# Antibody Fv design against antibiotic biosynthesis monooxygenase

The target is antibiotic biosynthesis monooxygenase from Actinomycetes: MSVCVAILRAKPEHAGEVEATLRDIAAVTRDEEGAVAFVLHRQGPDTFIIYEKYVDDAAREAHFAMPYVSGFVARFGELLVAEPQIEFAEELAGFTR

The starting Fv, with VH and VL each numbered sequentially: VH: QVQLQESGPGLVKPSETLSLTCTVSGFTDKYAVVHWVRQAPGKGLEWLGVILRVGAKNYNTPFTSRLTISVDTSKNQFSLKLSSVTAADTAVYYCARLDSKGTYHWGQGTLVTVSS VL: EIVLTQSPDFQSVTPKEKVTITCRASQSVRTNLHWYQQKPDQSPKLLIKHGSTLISGIPSRFSGSGSGTDFTLTINSLEAEDAATYYCQQDYSKYLTFGQGTKLEIK

In silico complex, binder last:
Amino acid sequence: MSVCVAILRAKPEHAGEVEATLRDIAAVTRDEEGAVAFVLHRQGPDTFIIYEKYVDDAAREAHFAMPYVSGFVARFGELLVAEPQIEFAEELAGFTR
Amino acid sequence: QVQLQESGPGLVKPSETLSLTCTVSGFTDKYAVVHWVRQAPGKGLEWLGVILRVGAKNYNTPFTSRLTISVDTSKNQFSLKLSSVTAADTAVYYCARLDSKGTYHWGQGTLVTVSS
Amino acid sequence: EIVLTQSPDFQSVTPKEKVTITCRASQSVRTNLHWYQQKPDQSPKLLIKHGSTLISGIPSRFSGSGSGTDFTLTINSLEAEDAATYYCQQDYSKYLTFGQGTKLEIK
Repeated sequence: MSVCVAILRAKPEHAGEVEATLRDIAAVTRDEEGAVAFVLHRQGPDTFIIYEKYVDDAAREAHFAMPYVSGFVARFGELLVAEPQIEFAEELAGFTR
Repeated sequence: QVQLQESGPGLVKPSETLSLTCTVSGFTDKYAVVHWVRQAPGKGLEWLGVILRVGAKNYNTPFTSRLTISVDTSKNQFSLKLSSVTAADTAVYYCARLDSKGTYHWGQGTLVTVSS
Repeated sequence: EIVLTQSPDFQSVTPKEKVTITCRASQSVRTNLHWYQQKPDQSPKLLIKHGSTLISGIPSRFSGSGSGTDFTLTINSLEAEDAATYYCQQDYSKYLTFGQGTKLEIK
């Protein structure tokens, strides 16, 4: 399993658009065969944390290239106060209920 | 301001590989997004695929076995290779860049003719 | 795959008339719908992005409306130079798709 944790800090004037876009991405990502989890979190009005899990690294890379994702990625400089923090990890243990 | 220039051979023989480049001037954006689209004579627009400057890519389903899209970040060049071409691959090939405001910028296109 | 269906396929119109072209998506694309004009031997020219945002330099007689599945391109007071083929395009899903095109001729 390939894990991605992303932290996005929106410019205040764009926070509503960033949230709406991320909610749409989450909805469409549900139909990706290789996507296991995509969980959008908010930490204050302008900060979003996303936990993502994919069957493998190839599935994670394919997700980033999807037009609904890459279209948002192209706009990071306009929408965010700084470059997002994106961390990749291997899942070792855990559970969900 | 953003300029895209497609280039390639113009004529390709059947069964060979079509190779094209798209040079995108003025971009240094880590997150640049480039699409490839083609249009057969008298036909509509057909999306081929997309690549991010960081290398992530996605292809339209009919092309997954024959298409390779790549990027050389040192030259700001995006490349397309389509293998085993037939007359059906004769088309004008376009690259299009999606900018940070969500605007698509298209190159002028280059005609590739597949003929003996 | 999201299929975009344009209507009409072809229309012959008189200058100064109002023209309406529709694009229906097989599923919601929210506002990720764009309109292009293409003249013979030219690349597509973006007119409208995100359903309704007019591109800088495009005449104000062009407008776009809609969201979700139903979108409209309107040309108020058609001019002879507007004879072209028009395409809608979506970038909401895994694959970019285009409508089949609407060809406008001027009488």

All structures and binding outcomes here are computed predictions, and none has been measured.

## The acidic contacts and CDR-H2

Introducing VL R30->F into CDR-L1 sharply decreases predicted affinity relative to the starting design, which is the first reference. The arginine lies against target D24 and forms a salt bridge with it. Phenylalanine cannot pair with that charge, a plausible cause, although the variant's pose is too uncertain to show new contacts.

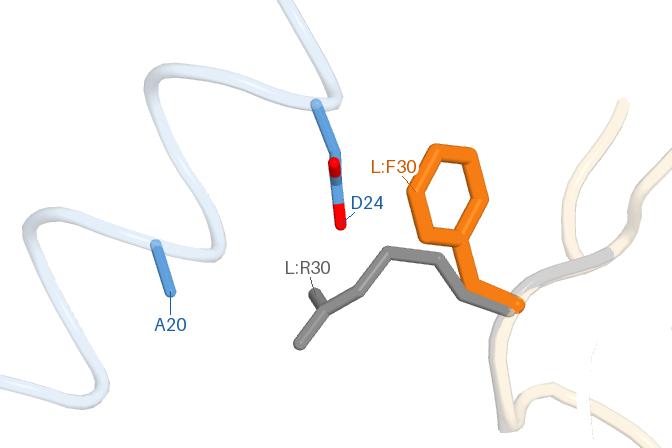
VL R30->F near A20 and D24, with the old side chain gray, the new one orange and target residues blue. These views use one predicted model apiece and draw its polar contacts as dashes; the description keeps to bonds found in a majority of the models.

Under VH K101->S, in CDR-H3, modelled affinity moves downward. Lysine forms a salt bridge with target E78, whereas the short, neutral serine finds no lasting partner. VL R30 also loses its packing against target D24.

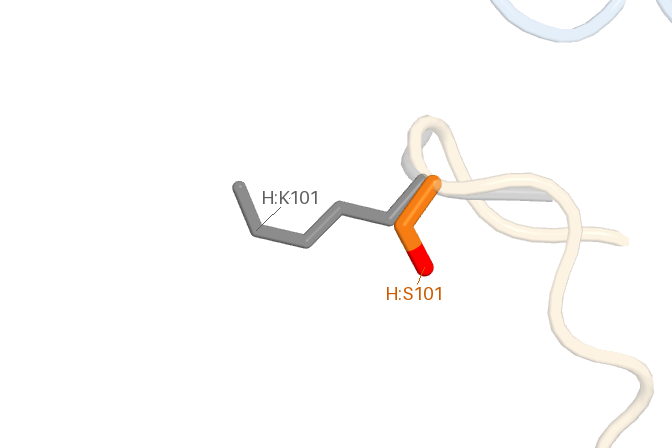
VH K101->S, with no target residue close enough to draw.

Scoring of VH A56->R places it far below the reference in predicted binding. This CDR-H2 alanine only grazes target E61, F64 and A65, while arginine packs against the first two and pairs with target E61. Contacts also appear elsewhere, but the salt bridge from VH K101 to target E78 disappears, suggesting that the bulk shifts the wider fit.

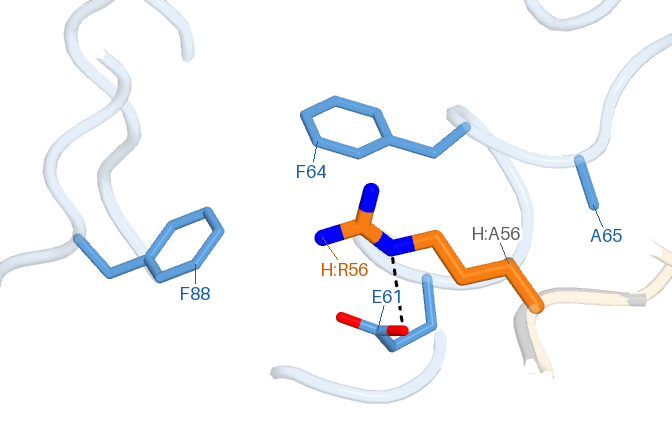
VH A56->R with target E61, F64, A65 and F88.

Bottom line on VH A56->L: much poorer predicted binding. Leucine also rests against target E61 and F64, this time with no loss elsewhere. The contacts do not explain the drop, but both substitutions suggest that this position prefers a small residue.

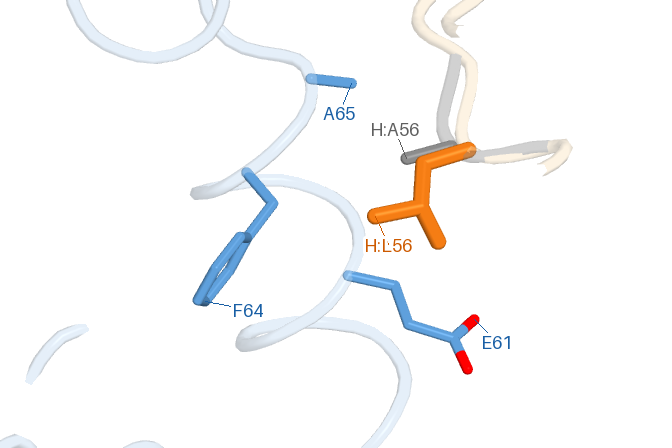
VH A56->L with target E61, F64 and A65.

Introducing VH V50->M into CDR-H2 decreases computed affinity. Valine skims target A65 and S70; methionine reaches A65 more fully, and VH L52 gains contact with target F64. The salt bridge to target E78 is lost, which may outweigh the added packing.

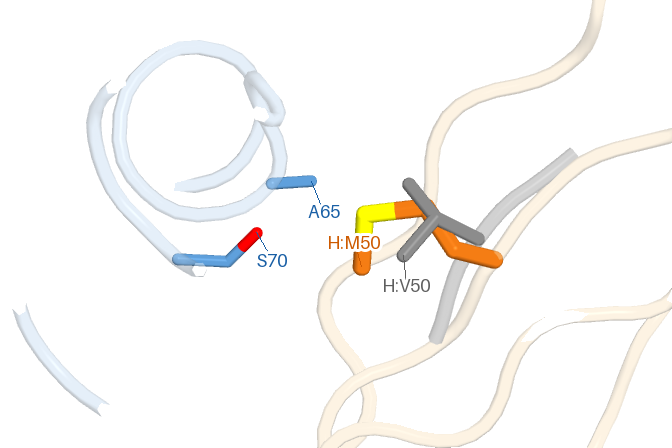
VH V50->M with target A65 and S70.

Under VL R30->S, predicted affinity falls. Serine hydrogen-bonds to target D24, probably a weaker substitute for arginine's charge pairing and packing. VL K94 gains contacts with target D31 and Y68, but VH Y31 leaves target F76 and VH K101 loses its salt bridge.

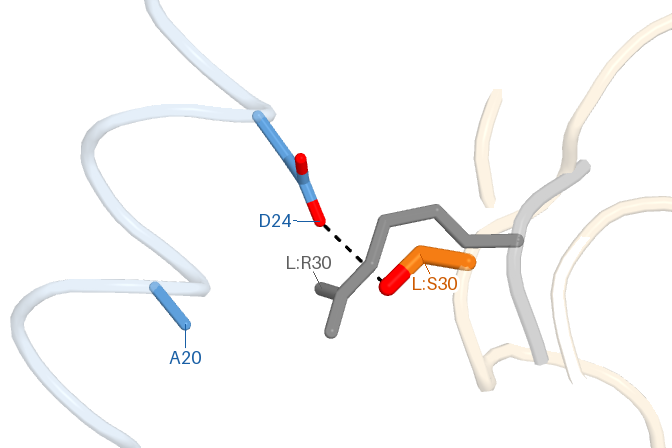
VL R30->S with target A20 and D24.

## Charged and polar residues around the loops

Scoring of VH K30->N with VL R30->F puts predicted binding far below the reference. The original residues form salt bridges with target E83 and D24 respectively, and both replacements are neutral. Losing two charge pairs is a likely cause, but there is no reliable pose to confirm it.

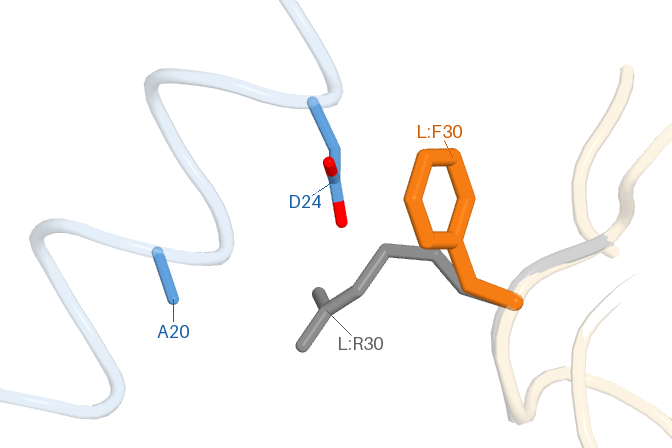
VL R30->F, one of the paired mutations, near target A20 and D24.

Bottom line on VH A56->V with VH S100->R: binding is expected to be much poorer. Both mutations enlarge lightly engaged residues, the alanine near target E61 and the CDR-H3 serine near target A74, R75 and E78. The complex cannot be modelled with confidence, and neither mutation can be blamed alone.

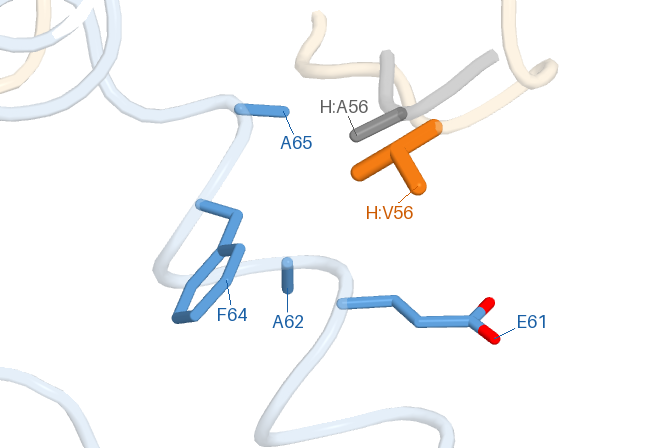
VH A56->V with target E61, A62, F64 and A65.

Introducing VH S100->N and VL D91->N together greatly decreases predicted affinity. The VH asparagine stays as loosely engaged as the serine. In CDR-L3, the aspartate brushes target P67 and Y68, and its replacement gains a hydrogen bond to Y68 that involves only backbone atoms. The salt bridge to target E78 breaks, though that may not explain so large a fall.

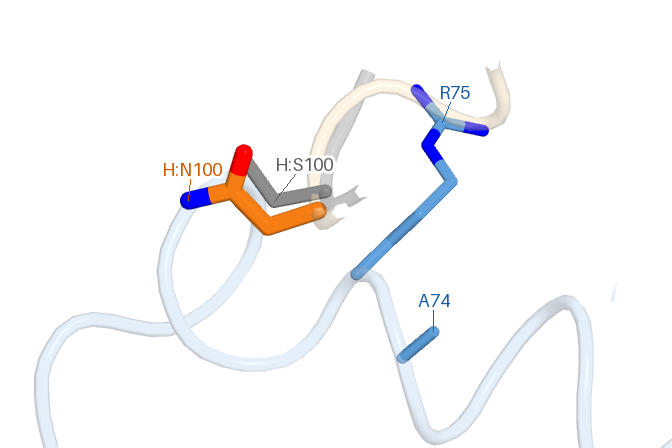
VH S100->N with target A74 and R75.

Under VL R30->I with VL D91->L, computed affinity moves downward. Isoleucine gives up target D24, and leucine only skims target P67. VL Y92 leaves target D24 and V28, and framework VH W47 leaves target P67, while VH gains contacts at target V73 and G77. The added hydrophobic groups appear to find little to bury against.

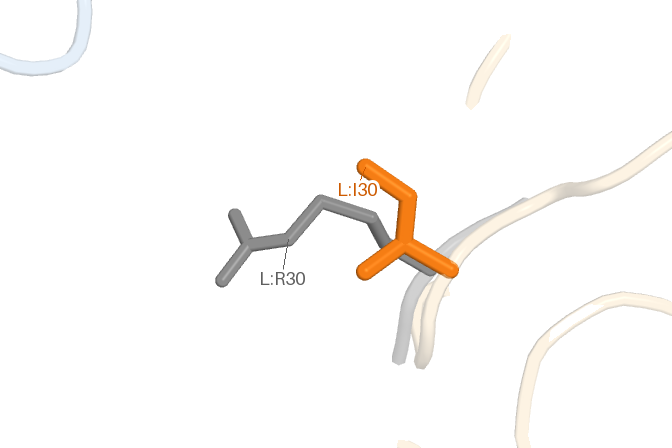
VL R30->I, with no target residue within drawing range.

Scoring of VH K57->E with VH S100->N places the pair far below the reference in modelled binding. The first reverses a charge near target A65, and the second alters a marginal contact near target R75. An extra carboxylate may suit this acidic site poorly, but the pose is too uncertain to tell.

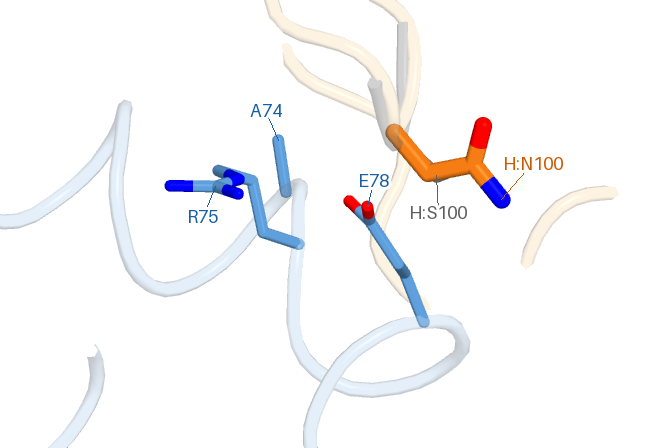
VH S100->N with target A74, R75 and E78.

## The CDR-H1 aromatic, CDR-L3 and CDR-H3

Bottom line on VH Y31->W with VL S93->G: improved predicted binding, and both are carried into a new reference. Tryptophan keeps tyrosine's packing against target V73 and F76 and its hydrogen bond to target E83, and extends to target I86. Glycine, like serine, only grazes target P67 and Y68.

Elsewhere, VH A56 settles against target E61 and VL K94 hydrogen-bonds to the backbone of target D31. The salt bridge to target E78 is lost, so that loss alone need not sink a variant. The larger ring plausibly covers more hydrophobic surface, but its effect cannot be separated from the glycine's.

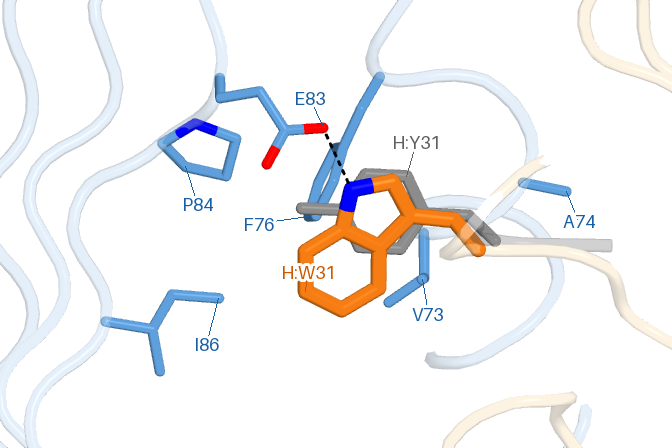
VH Y31->W with target V73, F76, E83 and I86.

Introducing VH D99->R and VL D91->E into this reference sharply decreases expected affinity. The VH aspartate brushes target A74 and R75, and arginine only A74. The VL glutamate remains loosely placed by target P67 and Y68, now also G71. Repulsion between the new arginine and target R75 is possible, but these faint contacts explain little.

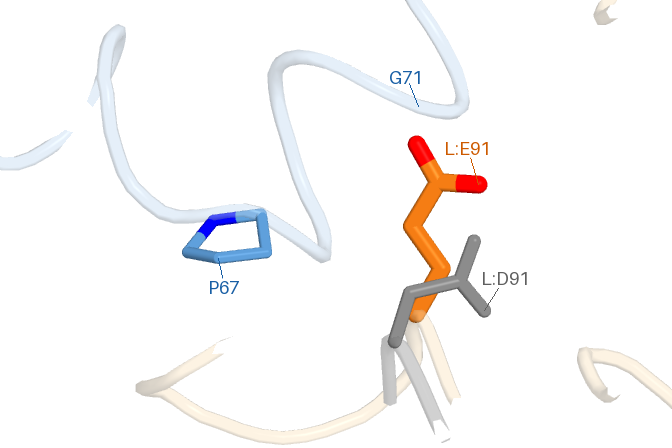
VL D91->E with target P67 and G71.

Under VL L96->V, predicted affinity moves upward, and this variant becomes the reference. Both side chains rest on target P67, while VL K94 loses its packing against target E32. The shorter valine may fit the rigid proline ring more comfortably, although the contacts show no clear cause.

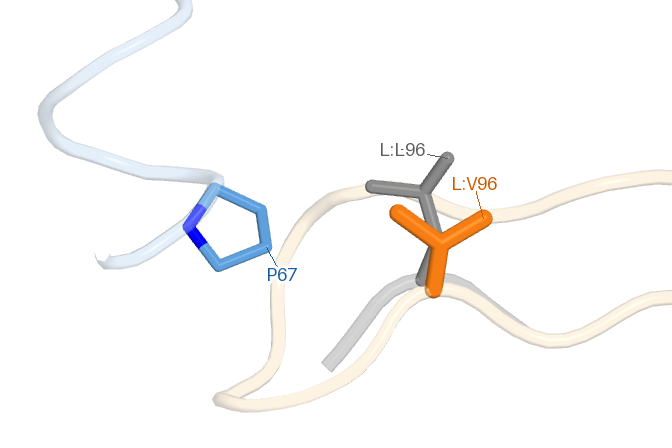
VL L96->V with target P67.

Scoring of VH D99->M places its predicted binding below the reference. Methionine keeps only a glancing contact with target A74. Like arginine before it, it removes a negative charge near target R75, so the aspartate may contribute an attraction without forming a salt bridge.

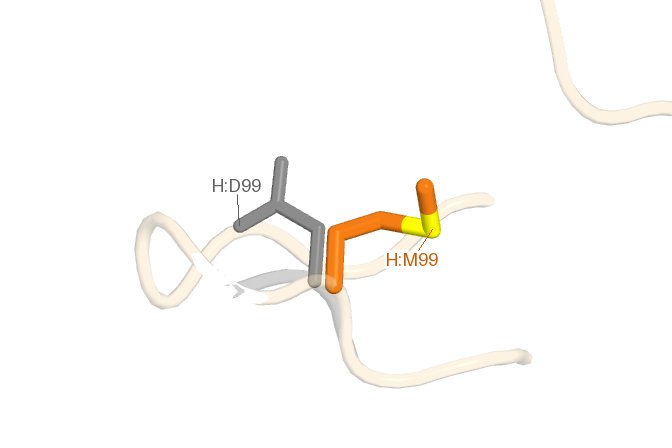
VH D99->M, with no target residue near enough to show.

Bottom line on VL Y92->F: improved modelled binding, and the mutation joins the reference. Phenylalanine keeps the packing against target D24 and V28 but drops the hydrogen bond that tyrosine makes to D24 in the preceding reference. VL K94 regains target E32. The ring seems to be what matters, perhaps because the hydroxyl's bond does not repay the cost of shedding water.

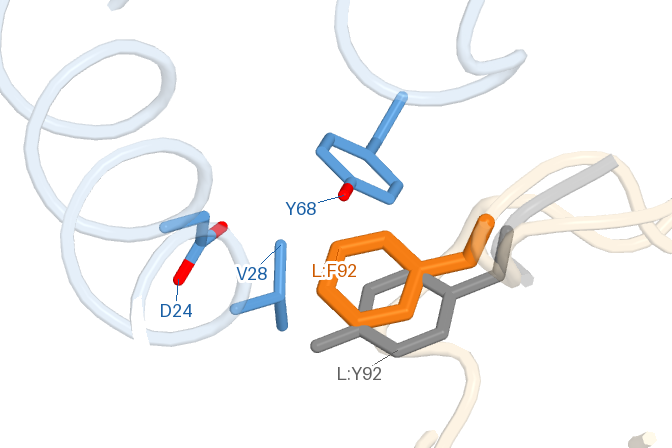
VL Y92->F with target D24, V28 and Y68.

Introducing VH W31->F with VH K57->I decreases predicted affinity. Phenylalanine holds target V73 and F76 and touches E83, but no longer reaches I86. Isoleucine, like lysine, hardly engages target A65. Added packing by VH L52 and VH A56 does not rescue the variant. The smaller ring may be responsible, though neither mutation is tested alone.

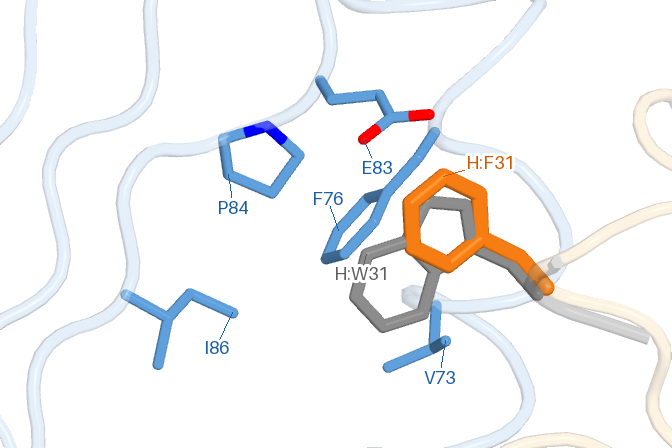
VH W31->F with target V73, F76, E83 and I86.

## The whole interface

The best design carries VH Y31->W, VL Y92->F, VL S93->G and VL L96->V. It is predicted to bind far better than the starting Fv, with a confidently modelled interface.

Its sequence: VH: QVQLQESGPGLVKPSETLSLTCTVSGFTDKWAVVHWVRQAPGKGLEWLGVILRVGAKNYNTPFTSRLTISVDTSKNQFSLKLSSVTAADTAVYYCARLDSKGTYHWGQGTLVTVSS VL: EIVLTQSPDFQSVTPKEKVTITCRASQSVRTNLHWYQQKPDQSPKLLIKHGSTLISGIPSRFSGSGSGTDFTLTINSLEAEDAATYYCQQDFGKYVTFGQGTKLEIK

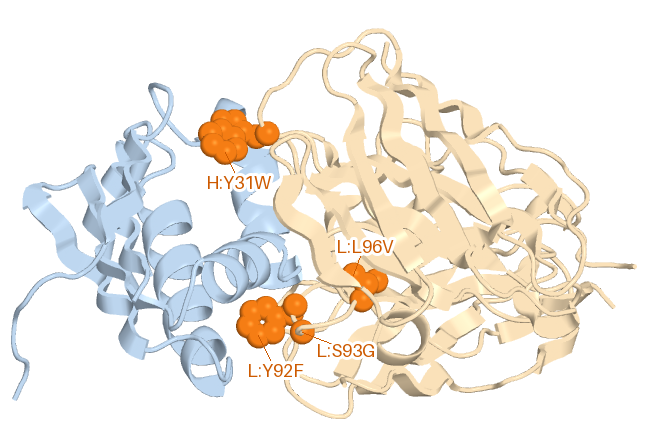
The final complex, with the target pale blue, the binder pale orange and the changed side chains as orange spheres.

The predictions favor well-fitted hydrophobic contacts: tryptophan at VH 31 against target V73, F76 and I86, phenylalanine at VL 92 against target D24 and V28, and compact valine at VL 96 on target P67. The tryptophan's gain is seen only together with glycine at VL 93. VH V33, V50, L52, N58 and L98 supply further packing along target A65, S70 and A74, and VL K94 meets target D31, E32 and M66.

They also favor long, positive side chains facing the target's acids: VL R30 at target D24, VH K101 at target E78 and, on weaker evidence, VH K30 at target E83. They disfavor neutralizing these residues, enlarging VH A56 or VH V50, and removing the acid at VH 99. Changes at VH K57, VH S100 and VL D91 also fare poorly, though they are tested only in pairs. On this target, extra contacts alone are a poor guide to predicted affinity.